User: How can a minibinder grip a surface that mixes water-avoiding side chains with hydroxyls and charges of both signs? The target is a PemK/MazF family toxin from a Nocardia type II toxin-antitoxin system.

Target sequence: MTPKQGQIWTSTSRLTNETTRVAIVDSDLIAQARQRVIVAPVRPIREVPTALQLLTATAPDGQAVAIYDLVIVAKDTLTEHVGDLSSDALEQVKVALRARFDL

Starting binder: SKEFEDLYFEFHADLSFLAYSEAELRVKRAALKEGLRLVERRVREAPSGELEVVLEIAEEAFREVFRAAEREVERLRREAAAQ

Backbone model:
Amino acid sequence: MTPKQGQIWTSTSRLTNETTRVAIVDSDLIAQARQRVIVAPVRPIREVPTALQLLTATAPDGQAVAIYDLVIVAKDTLTEHVGDLSSDALEQVKVALRARFDL
Amino acid sequence: SKEFEDLYFEFHADLSFLAYSEAELRVKRAALKEGLRLVERRVREAPSGELEVVLEIAEEAFREVFRAAEREVERLRREAAAQ
Repeated sequence: MTPKQGQIWTSTSRLTNETTRVAIVDSDLIAQARQRVIVAPVRPIREVPTALQLLTATAPDGQAVAIYDLVIVAKDTLTEHVGDLSSDALEQVKVALRARFDL
Repeated sequence: SKEFEDLYFEFHADLSFLAYSEAELRVKRAALKEGLRLVERRVREAPSGELEVVLEIAEEAFREVFRAAEREVERLRREAAAQ
């Protein structure tokens, strides 16, 4: 299954066995074409620093997509598709990306 | 080698998930440098011609450095929460 923008996956480190919930931020074209993809961690909203709250999007279950902390991961560390962002949340991702890059 | 580059990439990604404030990013940068330095030292101290042995040394070194960075980030977060 190819990851697509707005999907929520678990990413599992082969080094540390740590799992992290992540939202796919890259476009579907890039996610399909490349071995590595840009993601954002999905974290409890209480863990988001106050100064960075404008660089988030709403995720299920009291969580936030941390657009301030973009990470590149190998697609083969994406172990399970566990959910999807709503269309409103994906729009929030796009707004946060524009704000992060002053567009 | 490709295998070592993949392992270093995993280490880098783990640190990136861990550290996101400015103070924490300094911990991440220090950990990236320390991880490479530790691998180099341990490979030199226990030379082997086997790639598998070198990768095992690197995996252990990166894991140790990650766990140390994790503790330092947790300490920084506790200090920030106490303000």

Model: It has to cover nonpolar surface while finding partners for the polar groups it buries. The structures and binding effects discussed here are computed predictions, not measurements. Each variant carries substitutions in the binder and is compared with the template, the best design so far.

User: What does Phe11Ile/Glu59Trp do?

Model: Both original residues rest against Leu15 in a target loop. The variant scores below the template and has no reliable pose, so contacts cannot explain the loss.

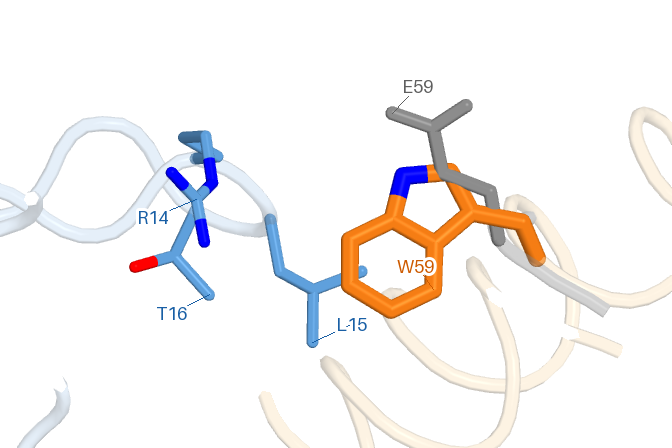
Glu59Trp overlaid on the template's pose, with the old side chain gray, the new one orange and target Arg14, Leu15 and Thr16 blue. In every panel, a dashed line is a polar contact in that particular model; the description keeps to bonds found in a majority of the models.

User: And Phe9Asn/Glu59Tyr?

Model: Phe9 lies against target Arg36, and Glu59 against target Leu15. Predicted affinity falls sharply, and the binding geometry is uncertain. An aromatic ring may fit poorly at position 59, though neither substitution is isolated.

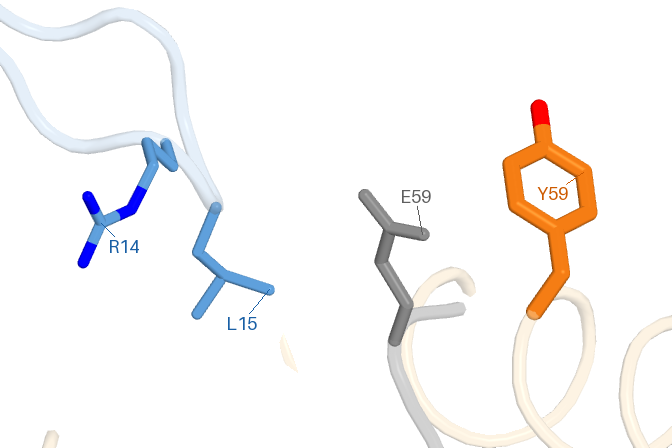
Glu59Tyr overlaid on the template's pose near target Arg14 and Leu15.

User: What about Leu25Lys/Glu70Lys?

Model: Leu25, in the binder's second helix, has no stable partner, while Glu70, in the third, sits near target Glu18. The modelled interface improves greatly, making this the template. Lys25 forms a salt bridge with target Asp69, and Lys70 with target Glu18. Adding one charge pair and turning a repulsion into another probably outweighs the loss of hydrogen bonds to the target loop's backbone.

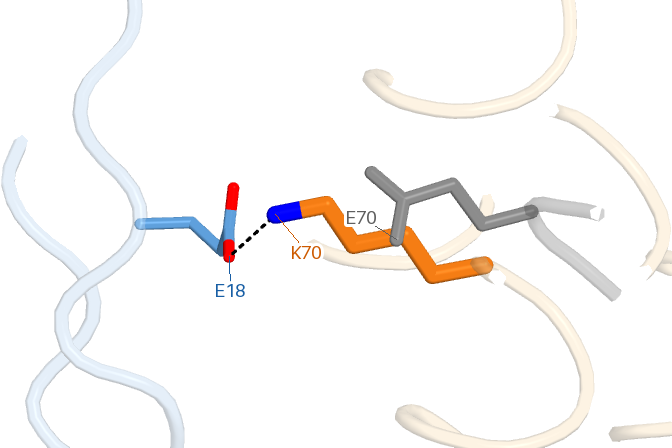
Glu70Lys beside target Glu18.

User: How does Phe11Ile/Asp14Ser/Phe17Ser fare?

Model: All are in the binder's first helix. Phe11 touches target Leu15, Asp14 hydrogen-bonds to target Ser13 and Thr16, and Phe17 covers the target's strand residues Thr20, Val22, Val39, Pro41, Val71 and Val73. The predicted loss is large, with no dependable pose. Smaller side chains plausibly give up both packing and hydrogen bonds.

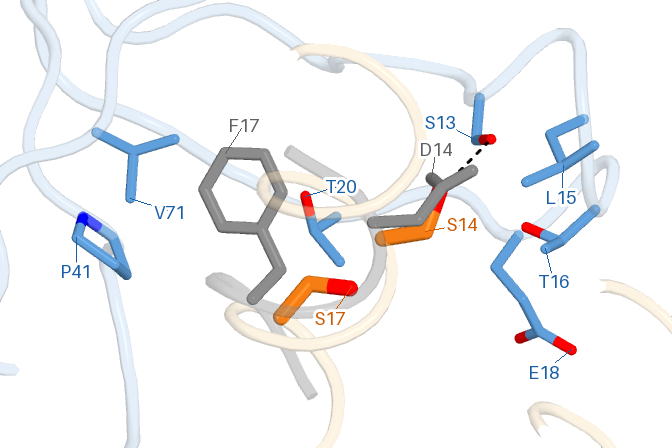
Phe17Ser and Asp14Ser near target Ser13, Thr16, Thr20, Pro41 and Val71.

User: What happens with Leu7Val/Phe9Asn/Glu10Asp?

Model: Leu7 grazes target Leu15, and Phe9 now contacts target Arg36, Ile72 and Val73. Glu10 pairs with target Arg14 and touches Leu15. Predicted affinity rises, and all three carry forward. Val7 still grazes target Leu15, Asn9 only brushes Arg36, and Asp10 keeps the bridge to Arg14. Binder Glu59 regains contact with target Leu15 as binder Phe62 loses it, and binder Asp6 loses its bridge to target Arg36. These contacts do not readily explain the gain.

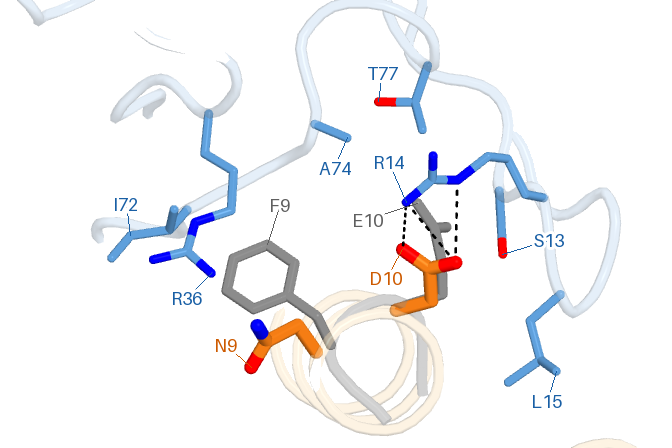
Glu10Asp and Phe9Asn with target Arg14, Leu15, Arg36 and Ile72.

User: And Asp10Pro/Arg63His?

Model: Asp10 pairs with target Arg14, while Arg63 lies along target Leu15 and hydrogen-bonds to its backbone. This variant scores far below the template and cannot be placed reliably. Proline may disturb the helix as well as removing a charge, and histidine may lack arginine's reach.

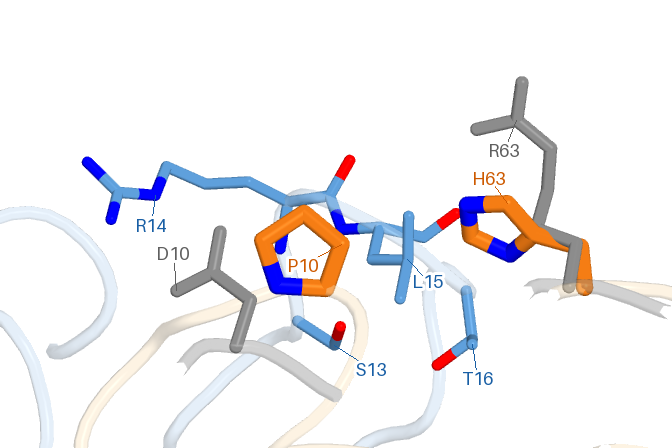
Asp10Pro and Arg63His overlaid on the template's pose near target Arg14 and Leu15.

User: What does Asp6Asn/Asp14Ser/Ala19Gln do?

Model: Asp6 skims target Arg14, Ala19 skims target Arg43 and Asp69, and Asp14 bonds to target Ser13 and Thr16. Predicted affinity decreases steeply. No trustworthy pose emerges, but losing Asp14's carboxylate, a good acceptor for hydroxyls, is a plausible cause.

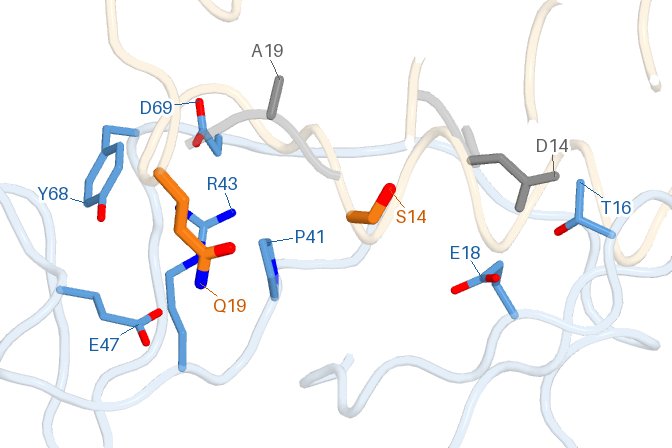
Asp14Ser and Ala19Gln overlaid on the template's pose near target Thr16, Arg43 and Asp69.

User: How about Asp10Gln/Phe17Trp?

Model: Asp10 bridges to target Arg14, and Phe17 covers the valine-rich strand patch. The modelled interface deteriorates badly. Gln10 touches target Ser13 without a salt bridge, Trp17 misses target Val39, and binder Lys25 parts from target Asp69. The larger ring may shift the binder, and new bridges to target Arg36 apparently cannot compensate.

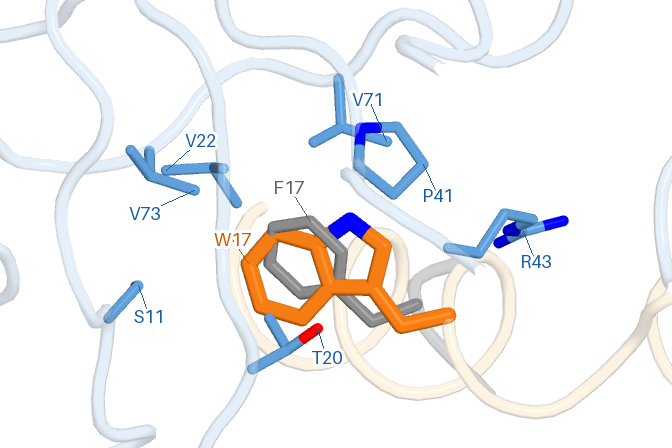
Phe17Trp among target Thr20, Val22, Pro41, Val71 and Val73.

User: What comes of Asp14Gly/Lys25Arg/Lys70Gln?

Model: Asp14 bonds to target Ser13 and Thr16, and the lysines pair with target Asp69 and Glu18. A large predicted loss follows. Arg25 keeps its bridge and touches target Tyr68, but approaches the target's positive Arg43. Gly14 and Gln70 have no lasting partners, so lost polar contacts probably contribute.

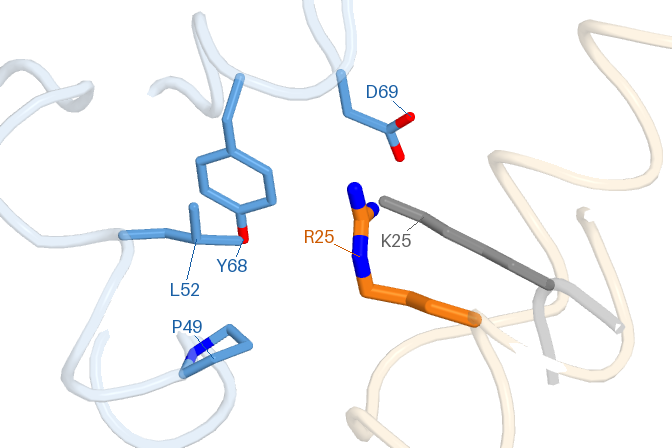
Lys25Arg near target Tyr68 and Asp69.

User: And Phe11Tyr/Ala13Met?

Model: Phe11 leans on target Leu15, and Ala13 just reaches target Val71, Ile72 and Val73. Predicted affinity falls. Tyr11 keeps the leucine contact and Met13 meets target Ser13 and Val73, but binder Phe17 loses target Val39. Added bulk may keep that ring from settling fully.

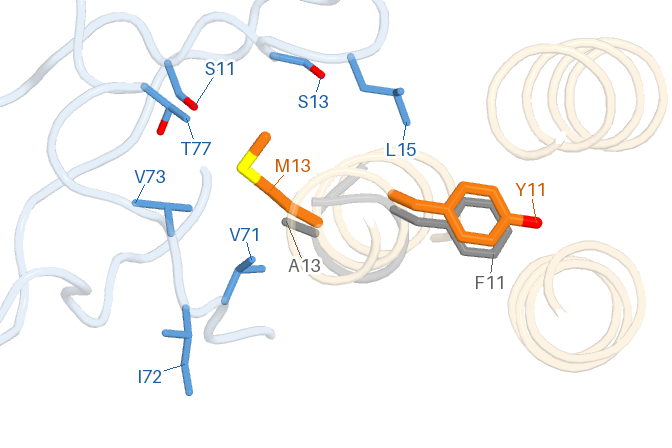
Ala13Met and Phe11Tyr with target Ser13, Leu15 and Val73.

User: What about Phe17His/Arg63Phe/Phe66Leu?

Model: Phe17 occupies the strand patch, Arg63 holds the backbone of target Leu15, and Phe66 lies over target Thr16 and Glu18. The variant scores far below the template. Its pose is uncertain, but histidine is more polar than the ring it replaces and a phenylalanine side chain cannot donate Arg63's hydrogen bond, so several losses may combine.

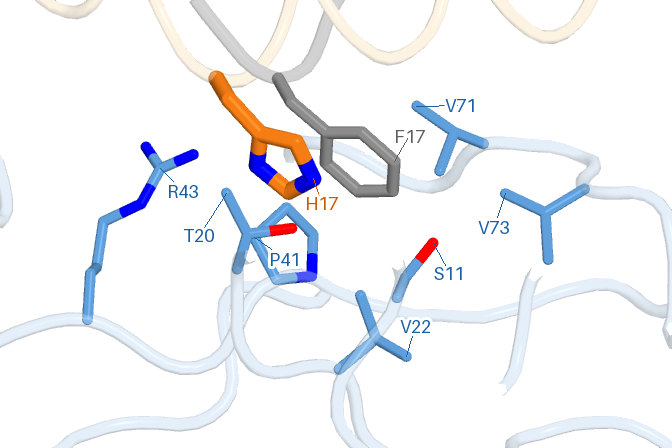
Phe17His near target Thr20, Val22, Pro41 and Val71.

User: How does Asn9Tyr/Phe17Tyr fare?

Model: Asn9 brushes target Arg36, while Phe17 spans the strand patch. Predicted affinity decreases greatly. Tyr9 gains packing against target Arg36 and Ile72, but Tyr17 loses target Val39 and Val73. Its hydroxyl may be costly to bury in such nonpolar surroundings.

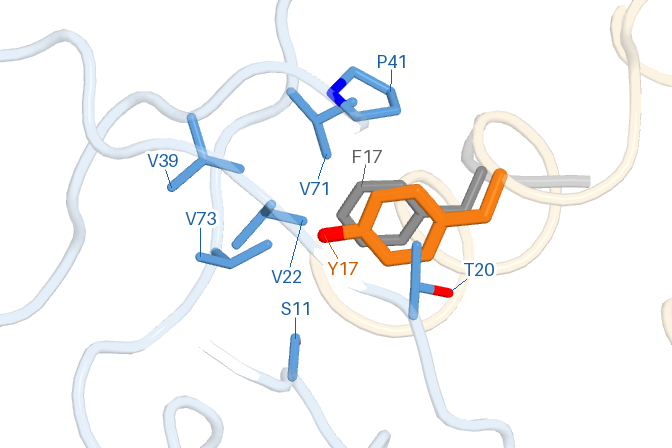
Phe17Tyr among target Val22, Val39, Pro41, Val71 and Val73.

User: And Asp10Pro/Ala13Pro/Lys25Glu?

Model: Asp10 and Lys25 pair with target Arg14 and Asp69, and Ala13 skims the target strand around Ile72. The predicted loss is severe, leaving no credible pose. Prolines likely disrupt the first helix's backbone hydrogen bonds, and Glu25 would face a like charge.

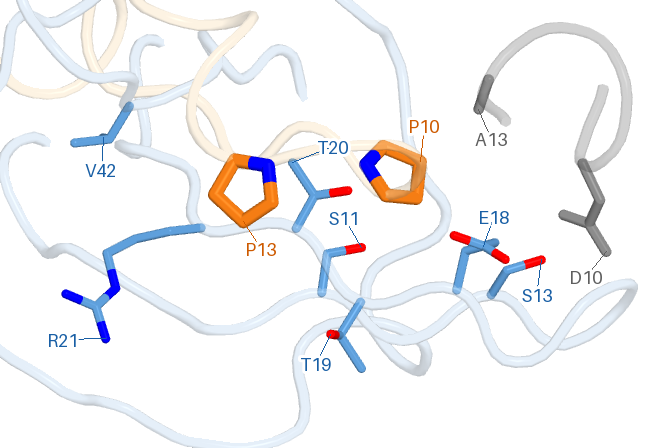
Asp10Pro and Ala13Pro overlaid on the template's pose near target Ser11, Ser13 and Thr20.

User: What does Phe17Ile/Glu59Asp/Phe66Ile do?

Model: Phe17 covers the strand patch, Glu59 touches target Leu15, and Phe66 contacts target Thr16 and Glu18. Predicted affinity falls steeply, and the placement is unresolved. Branched isoleucine may be a poor stand-in for a flat ring, despite being nonpolar.

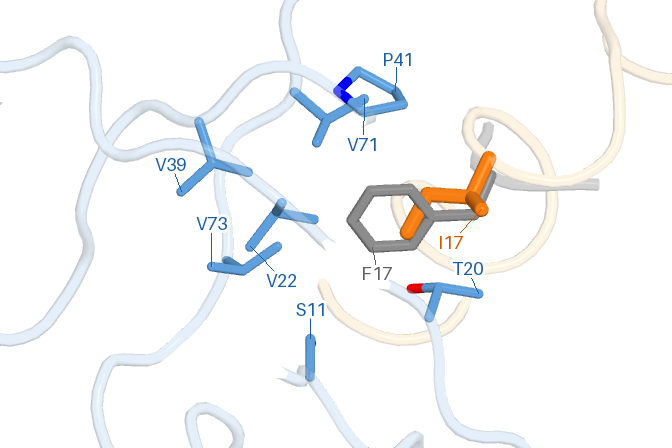
Phe17Ile with target Val22, Val39, Pro41 and Val71.

User: What happens with Glu22Asp/Phe66Arg?

Model: Glu22 has no regular partner, while Phe66 rests on target Thr16 and Glu18. The modelled interface deteriorates sharply. Asp22 stays unengaged and Arg66 bridges to target Glu18, but binder Asp14 loses target Thr16 and binder Phe17 loses target Val39. The ring at 66 probably supports neighboring contacts that a new charge pair cannot replace.

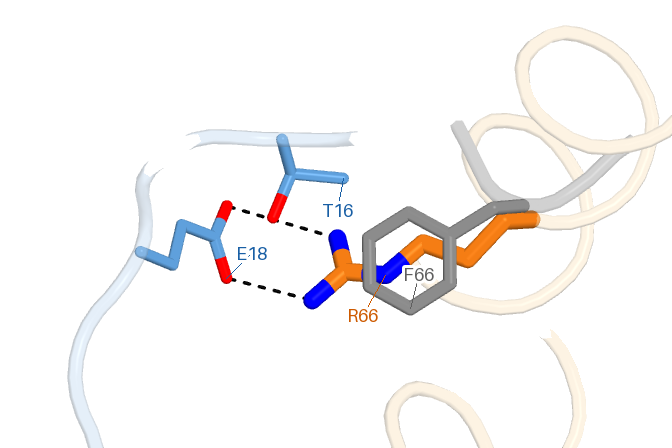
Phe66Arg beside target Thr16 and Glu18.

User: How about Tyr20Arg/Arg41Glu/Glu59Lys?

Model: Tyr20, in a binder loop, contacts target Arg43 and Glu47. Arg41 has no stable target partner, and Glu59 touches target Leu15. This variant scores above the template and replaces it. Arg20 forms a salt bridge with target Glu47 while lying against the like-charged Arg43. Glu41 stays unengaged, and Lys59 keeps the leucine contact. The new bridge may drive the gain, although it is not tested alone.

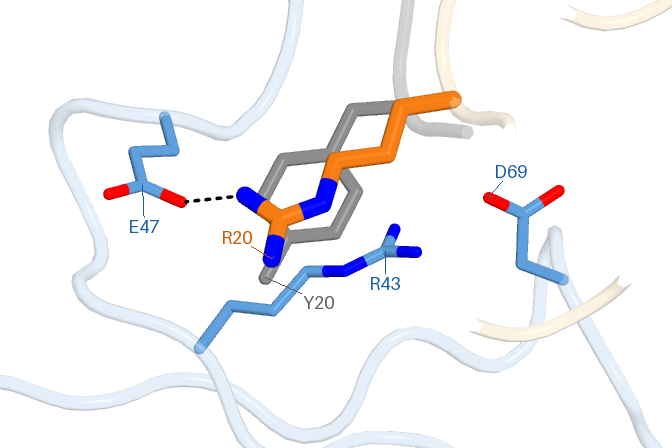
Tyr20Arg with target Arg43, Glu47 and Asp69.

User: And Phe17His/Lys25His?

Model: Phe17 sits on the strand patch, and Lys25 pairs with target Asp69. There is a large predicted loss. His17 hydrogen-bonds to target Thr20 but leaves the valines, His25 scarcely reaches target Asp69, and binder Asp10 loses target Arg14. Histidine seems too polar for position 17, and too short and weakly charged for 25.

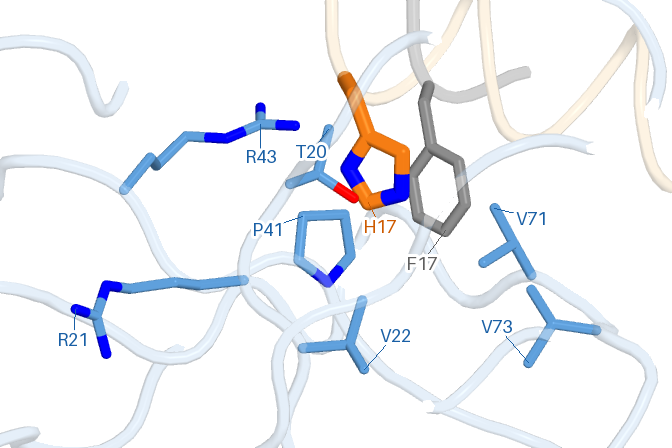
Phe17His beside target Thr20, Val22 and Pro41.

User: What does Asp14His/Lys25Arg/Arg63Gln do?

Model: Asp14 bonds to target Ser13 and Thr16, Lys25 to target Asp69, and Arg63 to the backbone of target Leu15. Predicted affinity decreases sharply. Arg25 and Gln63 preserve their predecessors' contacts, but His14 switches its hydrogen bonding to target Ser11, and binder Asp10 loses target Arg14. That suggests position 14 is responsible, without proving it.

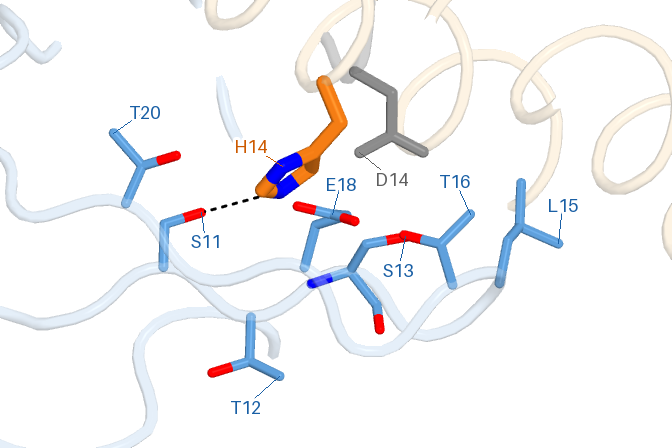
Asp14His near target Ser11, Thr12, Ser13 and Thr16.

User: Which design ranks best overall?

Model: The one carrying Leu7Val/Phe9Asn/Glu10Asp/Tyr20Arg/Leu25Lys/Arg41Glu/Glu59Lys/Glu70Lys. It scores far above the start, with a confidently predicted interface.

Final binder: SKEFEDVYNDFHADLSFLARSEAEKRVKRAALKEGLRLVEERVREAPSGELEVVLEIAKEAFREVFRAAKREVERLRREAAAQ

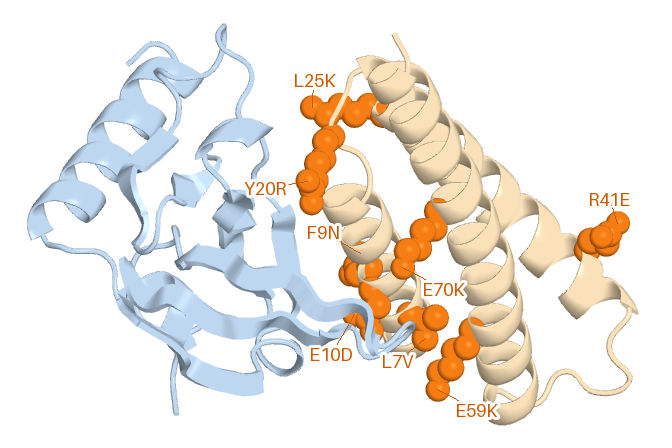
The final complex, with the target pale blue, the binder pale orange and side chains that differ from the start as orange spheres.

User: So what does this target want from a binder?

Model: The predictions favor Phe17 on the target's nonpolar strand patch, Asp14 accepting hydrogen bonds from target Ser13 and Thr16, and Phe66 over target Thr16 and Glu18. Binder Phe11, Lys59 and Arg63 surround target Leu15 with a ring and long, flexible side chains.

Around that core, they favor complementary charges: binder Lys25, Lys70 and Arg20 opposite target Asp69, Glu18 and Glu47, and binder Asp6 and Asp10 opposite target Arg36 and Arg14.

Because the substitutions come in groups, individual roles remain inferences. Still, the predictions argue against larger, more polar or nonaromatic replacements for Phe17, and against giving up Asp14 or Phe66. They also disfavor prolines in the binder's first helix and, more tentatively, extra bulk at its position 13 or aromatic rings at 59.